The target is a RidA family protein from Novosphingobium.

Target sequence: MSKVQRFYSDSLPYPRGHYSHASIAGGLMFVSGQLPFDREGKPVGPGFVEQTEAVLANLMTVIESAGATREDIVKVTVFIAGIEHWPEFDKVYAATMGDVRPARSVVPVPELHYGFLVELEAVVAVPG

Starting nanobody sequence: EVQLVESGGGLVQAGGSLRLSCVASGISSNIDFMAWYRQPPGNERDWVATILDDWITAADSVKGRFTVSRDNAKNTLYLQMNSLEPEDTATYYCWDIKNNIWGQGTLVTVSS

Here is the predicted structure of the unmutated complex.
């Protein structure tokens, strides 16, 4: 019996690389880094706000596919290409999360894959 | 600097085929992460297809009719367009996603 379950959402494109949409173990779901692609695989951009909306929407899609809600998010880790984007990230993030306040890290990086400006991952509590 | 030049557009009758080319040039240019977009006359630019390494995705409106490929030796991205319809009339652009560089476009006109 496997201790780790690989999770895939039918609402997002199948991962092209050596990863799953998420991994589940011990009642926690570890969501892979979300890049700003829409559900058809179209790259969103080039604007930071629309890319942030896209990665958050992708995260919510994975969470909902597992039967969870934003209330179940334990932690979000966010990578932004440039600290100057932090205030706009915070606005979009707060609008998405509403009253929910998960643990959070926002980390500026030199660049992200494909030239995107934002990527995020999450840990989510799921039924065990 | 990276430059993209599209070519291969023209006039074609409905049901016909065209192959568009996008030649990438310049220092550090590559064609690993590219997309095709099109702009119909008087309209916004629409997504057509994306290629990421060997993974290809395409808009529902062109699935099964349009195919993306590349030739790494020539640093060229291709869009093979089959079963063309008048609604495919547009200026077609390639986009280097990583460098956020667009080509100047090539016009495709599909007559009924």
């Amino acid at each position: 019996m496997s201790k780790v379950q690989r999770f895939y959402s039918d609402s997002l494109p199948y991962p092209r690389g050596h990863y799953s949409h998420a991994s589940i173990a011990g009642g926690l779901m570890f969501v892979s880094g979300q890049l700003p692609f829409d559900r058809e695989g179209k790259p969103v951009g080039p604007g930071f706000v629309e890319q942030t909306e896209a990665v958050l929407a992708n995260l919510m899609t994975v969470i909902e596919s597992a039967g969870a809600t934003r209330e179940d998010i334990v932690k979000v880790t966010v990578f932004i290409a440039g600290i100057e984007h932090w205030p706009e990230f915070d606005k979009v993030y707060a609008a998405t999360m509403g009253d929910v306040r998960p643990a959070r890290s926002v980390v500026p990086v030199p660049e992200l894959h494909y030239g995107f400006l934002v990527e995020l991952e999450a840990v989510v509590a799921v039924p065990g | 600097e990276v430059q993209l030049v599209e070519s291969g557009g023209g006039l074609v009758q409905a049901g016909g085929s065209l192959r568009l080319s996008c030649v990438a040039s310049g220092i550090s240019s590559n064609i690993d992460f590219m997309a095709w977009y099109r702009q119909p006359p008087g309209n916004e630019r629409d997504w057509v297809a994306t290629i990421l390494d060997d993974w290809i995705t395409a808009a529902d409106s062109v699935k099964g009719r349009f195919t993306v490929s590349r030739d790494n030796a020539k640093n060229t991205l291709y869009l093979q367009m089959n079963s063309l319809e008048p609604e495919d009339t547009a200026t077609y652009y390639c986009w280097d996603i990583k460098n956020n560089i667009w080509g100047q476009g090539t016009l495709v006109t599909v007559s009924s």

All structures and binding outcomes here are computed predictions, not measurements.

The first mutant is T50->I, in the binder's CDR2, where the threonine rests against the target's P43. It is predicted to weaken binding, so the starting design remains the template, the best design so far. No reliable complex emerges; isoleucine may be too bulky here, or the threonine's hydroxyl may matter.

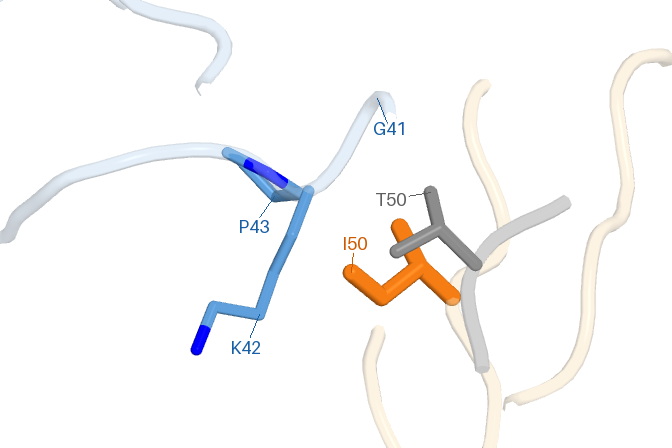
T50->I beside target G41, K42 and P43, with the old side chain in gray, the new one in orange and target residues in blue. Throughout, dashed lines are the polar contacts of just the one model drawn; only those that persist from model to model count as bonds in the text.

L52->S/W55->E changes two CDR2 residues. L52 lies against target F37 and Y114 and makes a backbone hydrogen bond to target R16, which W55 also touches. Predicted binding is about the same, and the template stays. S52 keeps Y114 and E55 keeps R16, while binder F33 reaches target F37 and F116, and binder D53 hydrogen-bonds to Y114. These additions may offset the lost hydrophobic bulk.

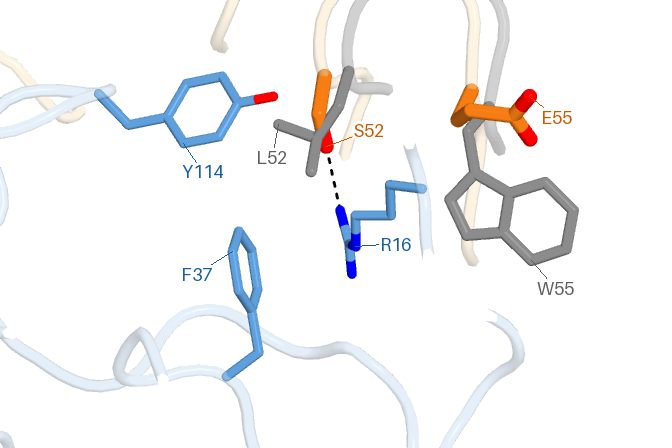
L52->S/W55->E with target R16, F37 and Y114.

W55->V/K98->L replaces the tryptophan beside target R16 and a CDR3 lysine that lies on target G115. The pair comes out behind in the prediction. With no dependable model of the complex, neither mutation can be singled out as the cause.

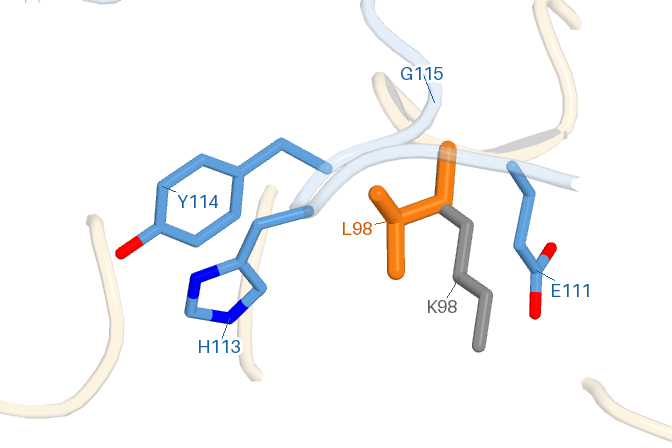
K98->L, with the mutant laid onto the earlier design's pose, near target E111, H113, Y114 and G115.

In CDR1, F33->R swaps a ring that touches target Y114 for a long, positive side chain. The result is a predicted loss, with no convincing placement of the binder. Burying a charge against the target's aromatic surface is probably costly.

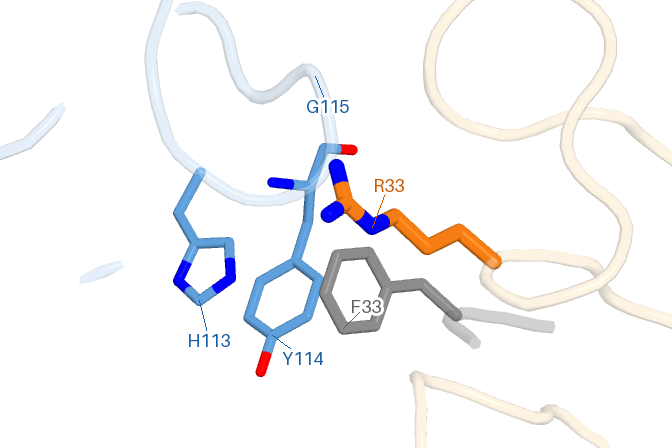
F33->R next to target H113, Y114 and G115.

F33->H/K98->Y alters the binder's contacts with target Y114 and G115, respectively. It is predicted to impair binding, and the complex is too uncertain to read. Histidine may be too polar for position 33, though replacing the lysine could matter as much.

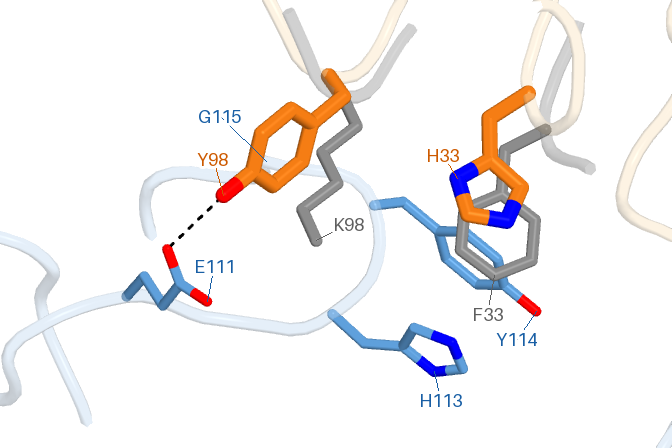
F33->H/K98->Y with target E111, H113, Y114 and G115.

D53->E lengthens an acidic CDR2 residue that only grazes target R16. The prediction is essentially unchanged, and the mutation is not kept. The glutamate brushes target H113 instead, apparently trading one marginal contact for another.

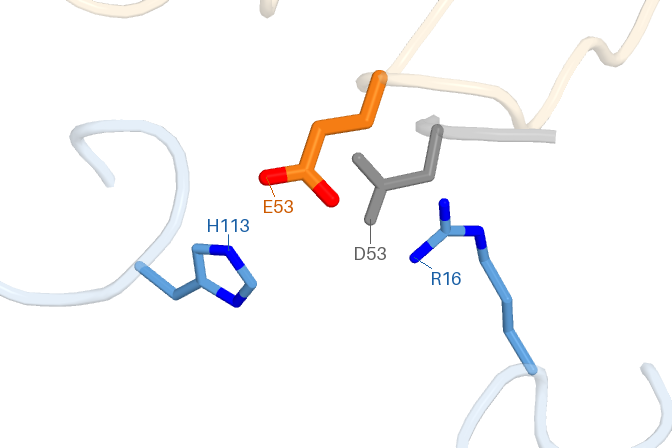
D53->E near target R16 and H113.

L52->Y puts an aromatic ring in place of the leucine that meets target R16, F37 and Y114. It comes out level in the prediction, leaving the template as it is. Y52 hydrogen-bonds to R16 and lies against both R16 and Y114. Binder F33 again picks up target F37 and F116, and binder D53 bonds to Y114, so added contacts need not mean a predicted gain.

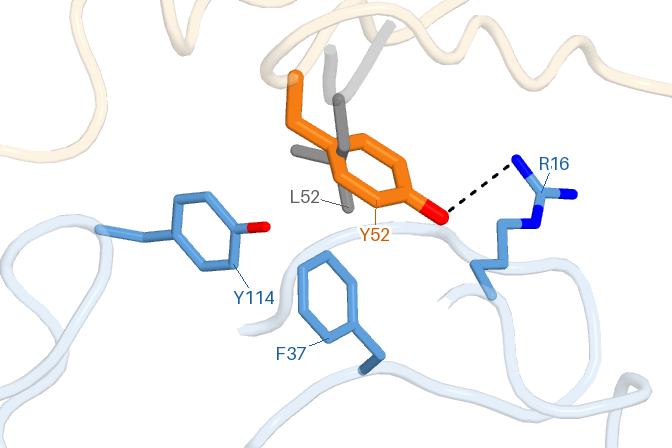
L52->Y among target R16, F37 and Y114.

In CDR3, N100->L replaces an asparagine resting on target P46 with a nonpolar residue of similar size. This is predicted to weaken binding. No trustworthy complex is available to explain why, but the amide may help shape the binder's loop.

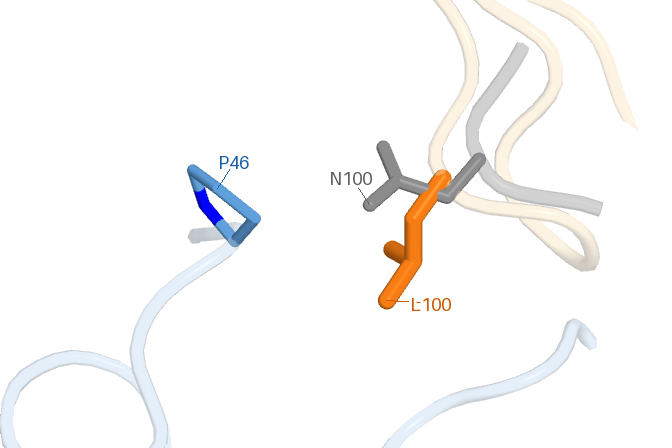
N100->L beside target P46.

L52->K/A59->Y changes the leucine at target R16, F37 and Y114, along with a CDR2 alanine that skims target E40. The mutant falls behind in the prediction and has no settled binding geometry. Lysine could be repelled by R16, or tyrosine could crowd position 59.

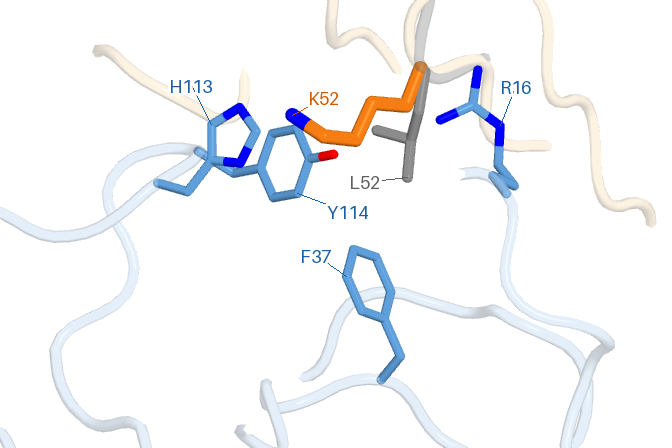
L52->K, with the mutant laid onto the earlier design's pose, near target R16, F37, H113 and Y114.

D53->Q removes the charge from the binder aspartate at the edge of target R16. A predicted loss follows, without a reliable structure. Since the similarly sized glutamate is tolerated, the negative charge probably matters, perhaps through attraction to R16.

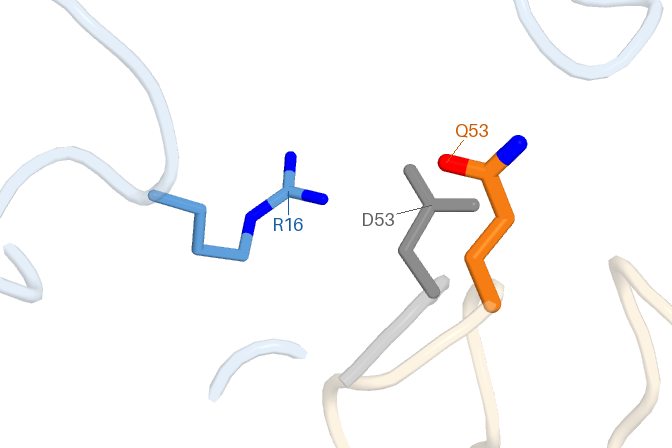
D53->Q near target R16.

D54->Y/A59->L enlarges two CDR2 residues: D54 has no consistent target contact, and A59 lightly brushes target E40. Together they are predicted to impair binding. The binder's placement is uncertain, so contacts offer no explanation, although both mutants that enlarge position 59 have now fallen behind.

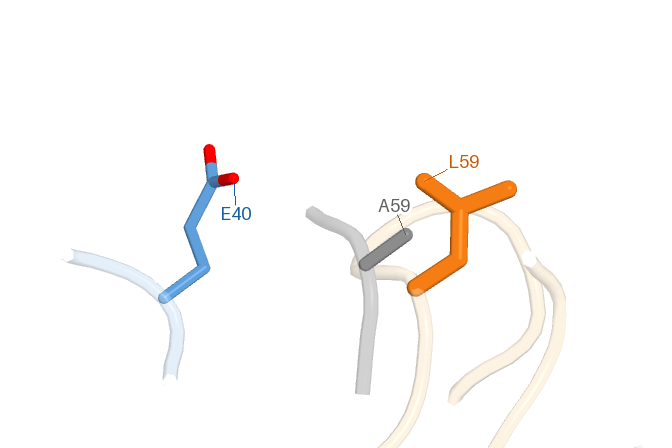
A59->L beside target E40.

L52->T puts a small, branched residue where leucine touches target F37 and Y114 and bonds through the backbone to target R16. This is a predicted gain, and the mutant becomes the template. T52 keeps only Y114, while binder F33 spreads onto target F37 and F116, and binder T57 hydrogen-bonds to the backbone of target E40. Threonine may let the loop seat better. The same F33 contacts appear with serine and tyrosine at 52, so they cannot explain the gain alone.

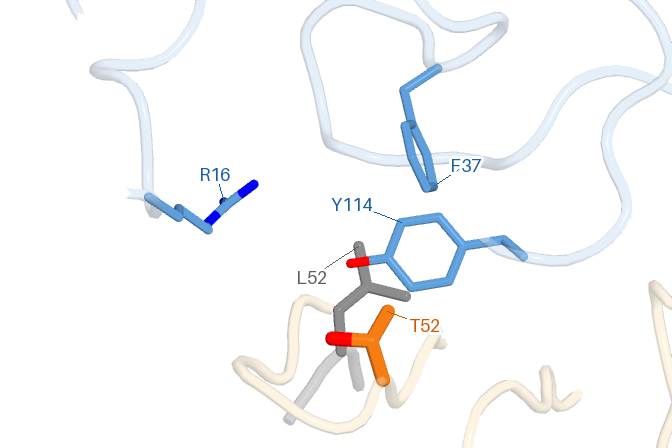
L52->T with target R16, F37 and Y114.

W95->F shrinks a CDR3 ring that sits against target P46. It comes out behind the new template in the prediction, with no clear bound arrangement. The smaller ring may leave a gap at the interface or give the loop less support.

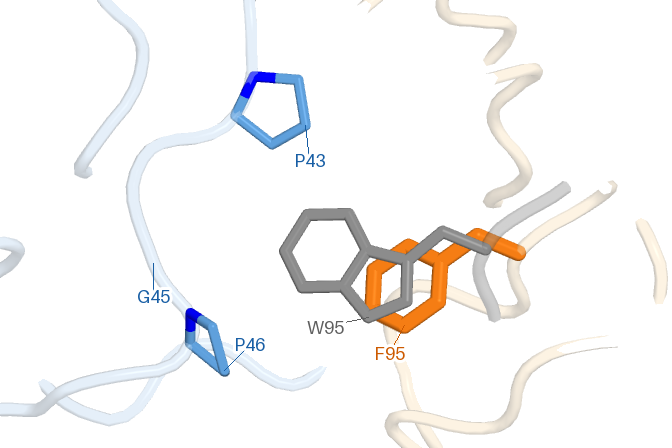
W95->F near target P43, G45 and P46.

N100->I puts a branched, nonpolar residue in place of the asparagine on target P46. It is predicted to weaken binding. I100 makes no lasting target contact, binder I97 shifts from target P43 to F116, and binder F33 picks up P43. Taken with the leucine result, this suggests that aliphatic side chains suit position 100 poorly.

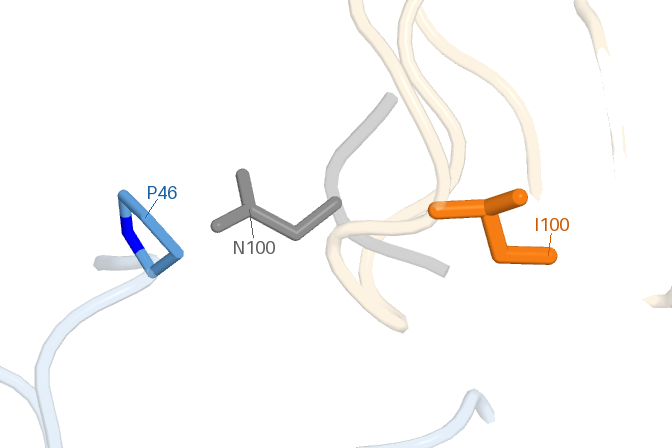
N100->I beside target P46.

F33->S removes a ring that, in this template, touches target F37, Y114 and F116. The outcome is a predicted loss, and no credible complex is found. Serine is probably too small and polar to cover this aromatic patch.

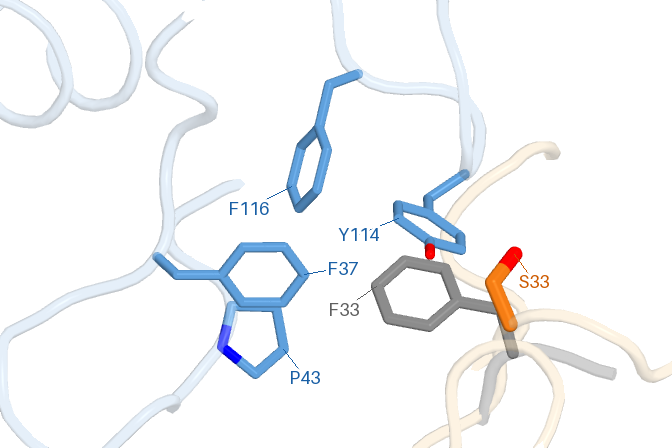
F33->S with target F37, P43, Y114 and F116.

F33->V/I97->M replaces the same ring, on target F37, Y114 and F116, together with a CDR3 isoleucine on target P43. The pair is predicted to improve binding greatly and becomes the template. V33 now meets P43 and Y114, while M97 takes over F116. Binder D32 and Y37 gain contacts with target Y114 and K42, respectively, and binder W55 hydrogen-bonds to Y114, although binder T57 loses its bond to target E40. A compact valine and a flexible methionine may share this nonpolar surface better, but neither is tested alone.

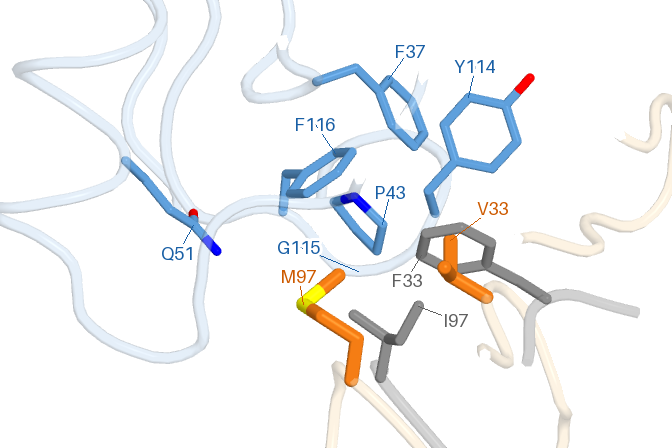
F33->V/I97->M among target F37, P43, Q51, Y114, G115 and F116.

I31->Y changes a CDR1 residue with no stable hold on the target. The mutant comes out far ahead in the prediction and is carried forward. Binder Y31 and V33 both form backbone-to-backbone hydrogen bonds with target Y114, and binder D53 touches and hydrogen-bonds to target H113. Binder D32 lets go of Y114, and binder W95 leaves target P43. Because the new CDR1 bonds use the main chain, tyrosine probably acts by favoring a loop shape that lines up with the target.

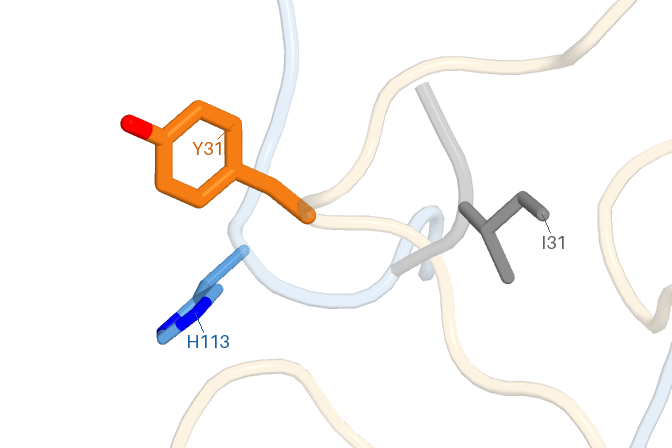
I31->Y, with the old binder laid onto the new pose, near target H113.

W55->D replaces a tryptophan that by now lies against target R16, F37 and G41 and hydrogen-bonds to target Y114. The predicted loss is large. D55 forms a salt bridge with R16 and binder V33 reaches target F116, but binder T50 loses its bond to the G41 backbone, and binder D53 leaves target H113. A charge pair apparently cannot replace the broad ring. Glutamate may have been tolerated earlier, alongside L52->S, because W55 did less in that template.

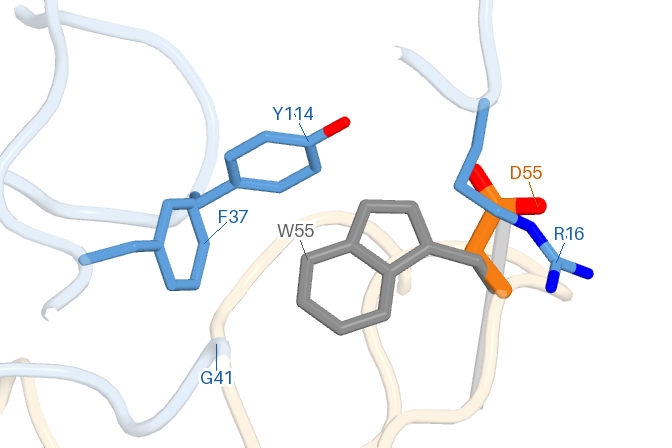
W55->D with target R16, F37, G41 and Y114.

A35->G/D54->Y alters a CDR1 alanine that just reaches target P43 and a CDR2 aspartate that now touches and hydrogen-bonds to target Y114. It is predicted to weaken binding sharply and is not kept. G35 has no regular target contact, and Y54 leans on target H113 and Y114 without the hydrogen bond. Binder V33, T50 and D53 also lose their hydrogen bonds to the target, though binder T57 and W95 regain target E40 and P43. The bulky tyrosine may displace the loops, or glycine may loosen their support.

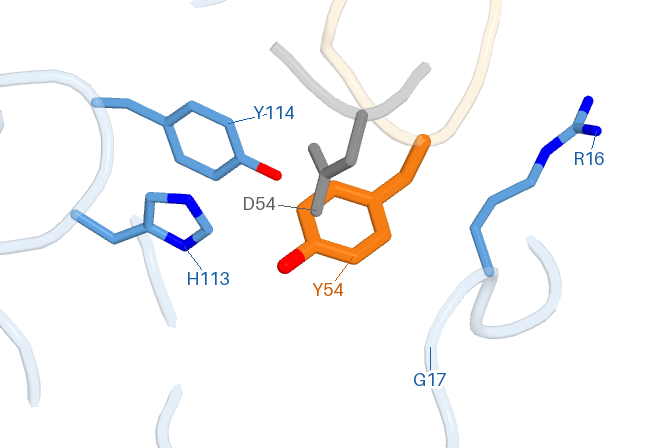
D54->Y near target R16, G17, H113 and Y114.

The best design overall is I31->Y/F33->V/L52->T/I97->M. It comes out far ahead of the start in the prediction, and its interface is modelled with confidence.

Final nanobody sequence: EVQLVESGGGLVQAGGSLRLSCVASGISSNYDVMAWYRQPPGNERDWVATITDDWITAADSVKGRFTVSRDNAKNTLYLQMNSLEPEDTATYYCWDMKNNIWGQGTLVTVSS

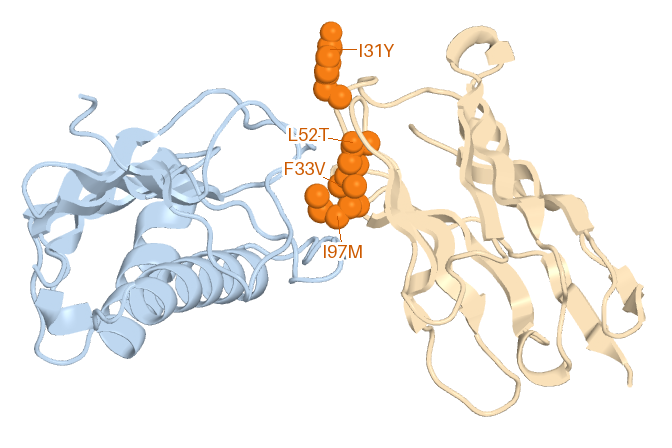
The whole final complex, with the target in pale blue, the binder in pale orange and side chains that differ from the start as orange spheres.

The predictions favor a binder that grips two target loops, one around Y114 and one running from F37 to P46. Y114 is the hub, with backbone hydrogen bonds to binder positions 31 and 33, further hydrogen bonds to D54 and W55, and contact with T52. The favored residues here are tyrosine at 31, a compact threonine at 52, an acid at 53 beside target H113, and a broad tryptophan at 55 that also covers target R16, F37 and G41.

Across target P43, G45, P46 and F116, the predictions favor a small hydrophobic valine at 33 paired with a flexible methionine at 97, while keeping T50, the large W95 and the polar N100. In the final model, binder K98 forms a salt bridge with target E111, and the framework aromatics Y37 and W47 lie along the target's E40 to K42 stretch, though no mutant isolates their contributions.

The predictions argue against charged or polar residues at 33, aliphatic ones at 100, isoleucine at 50, a neutral amide at 53 and a smaller ring at 95. Bulky residues at 54 or 59 and replacements for K98 also look unfavorable, but only on the evidence of paired mutations. Once the loops are seated around target Y114, trading the binder's W55 for a salt bridge is predicted to cost far more than it returns.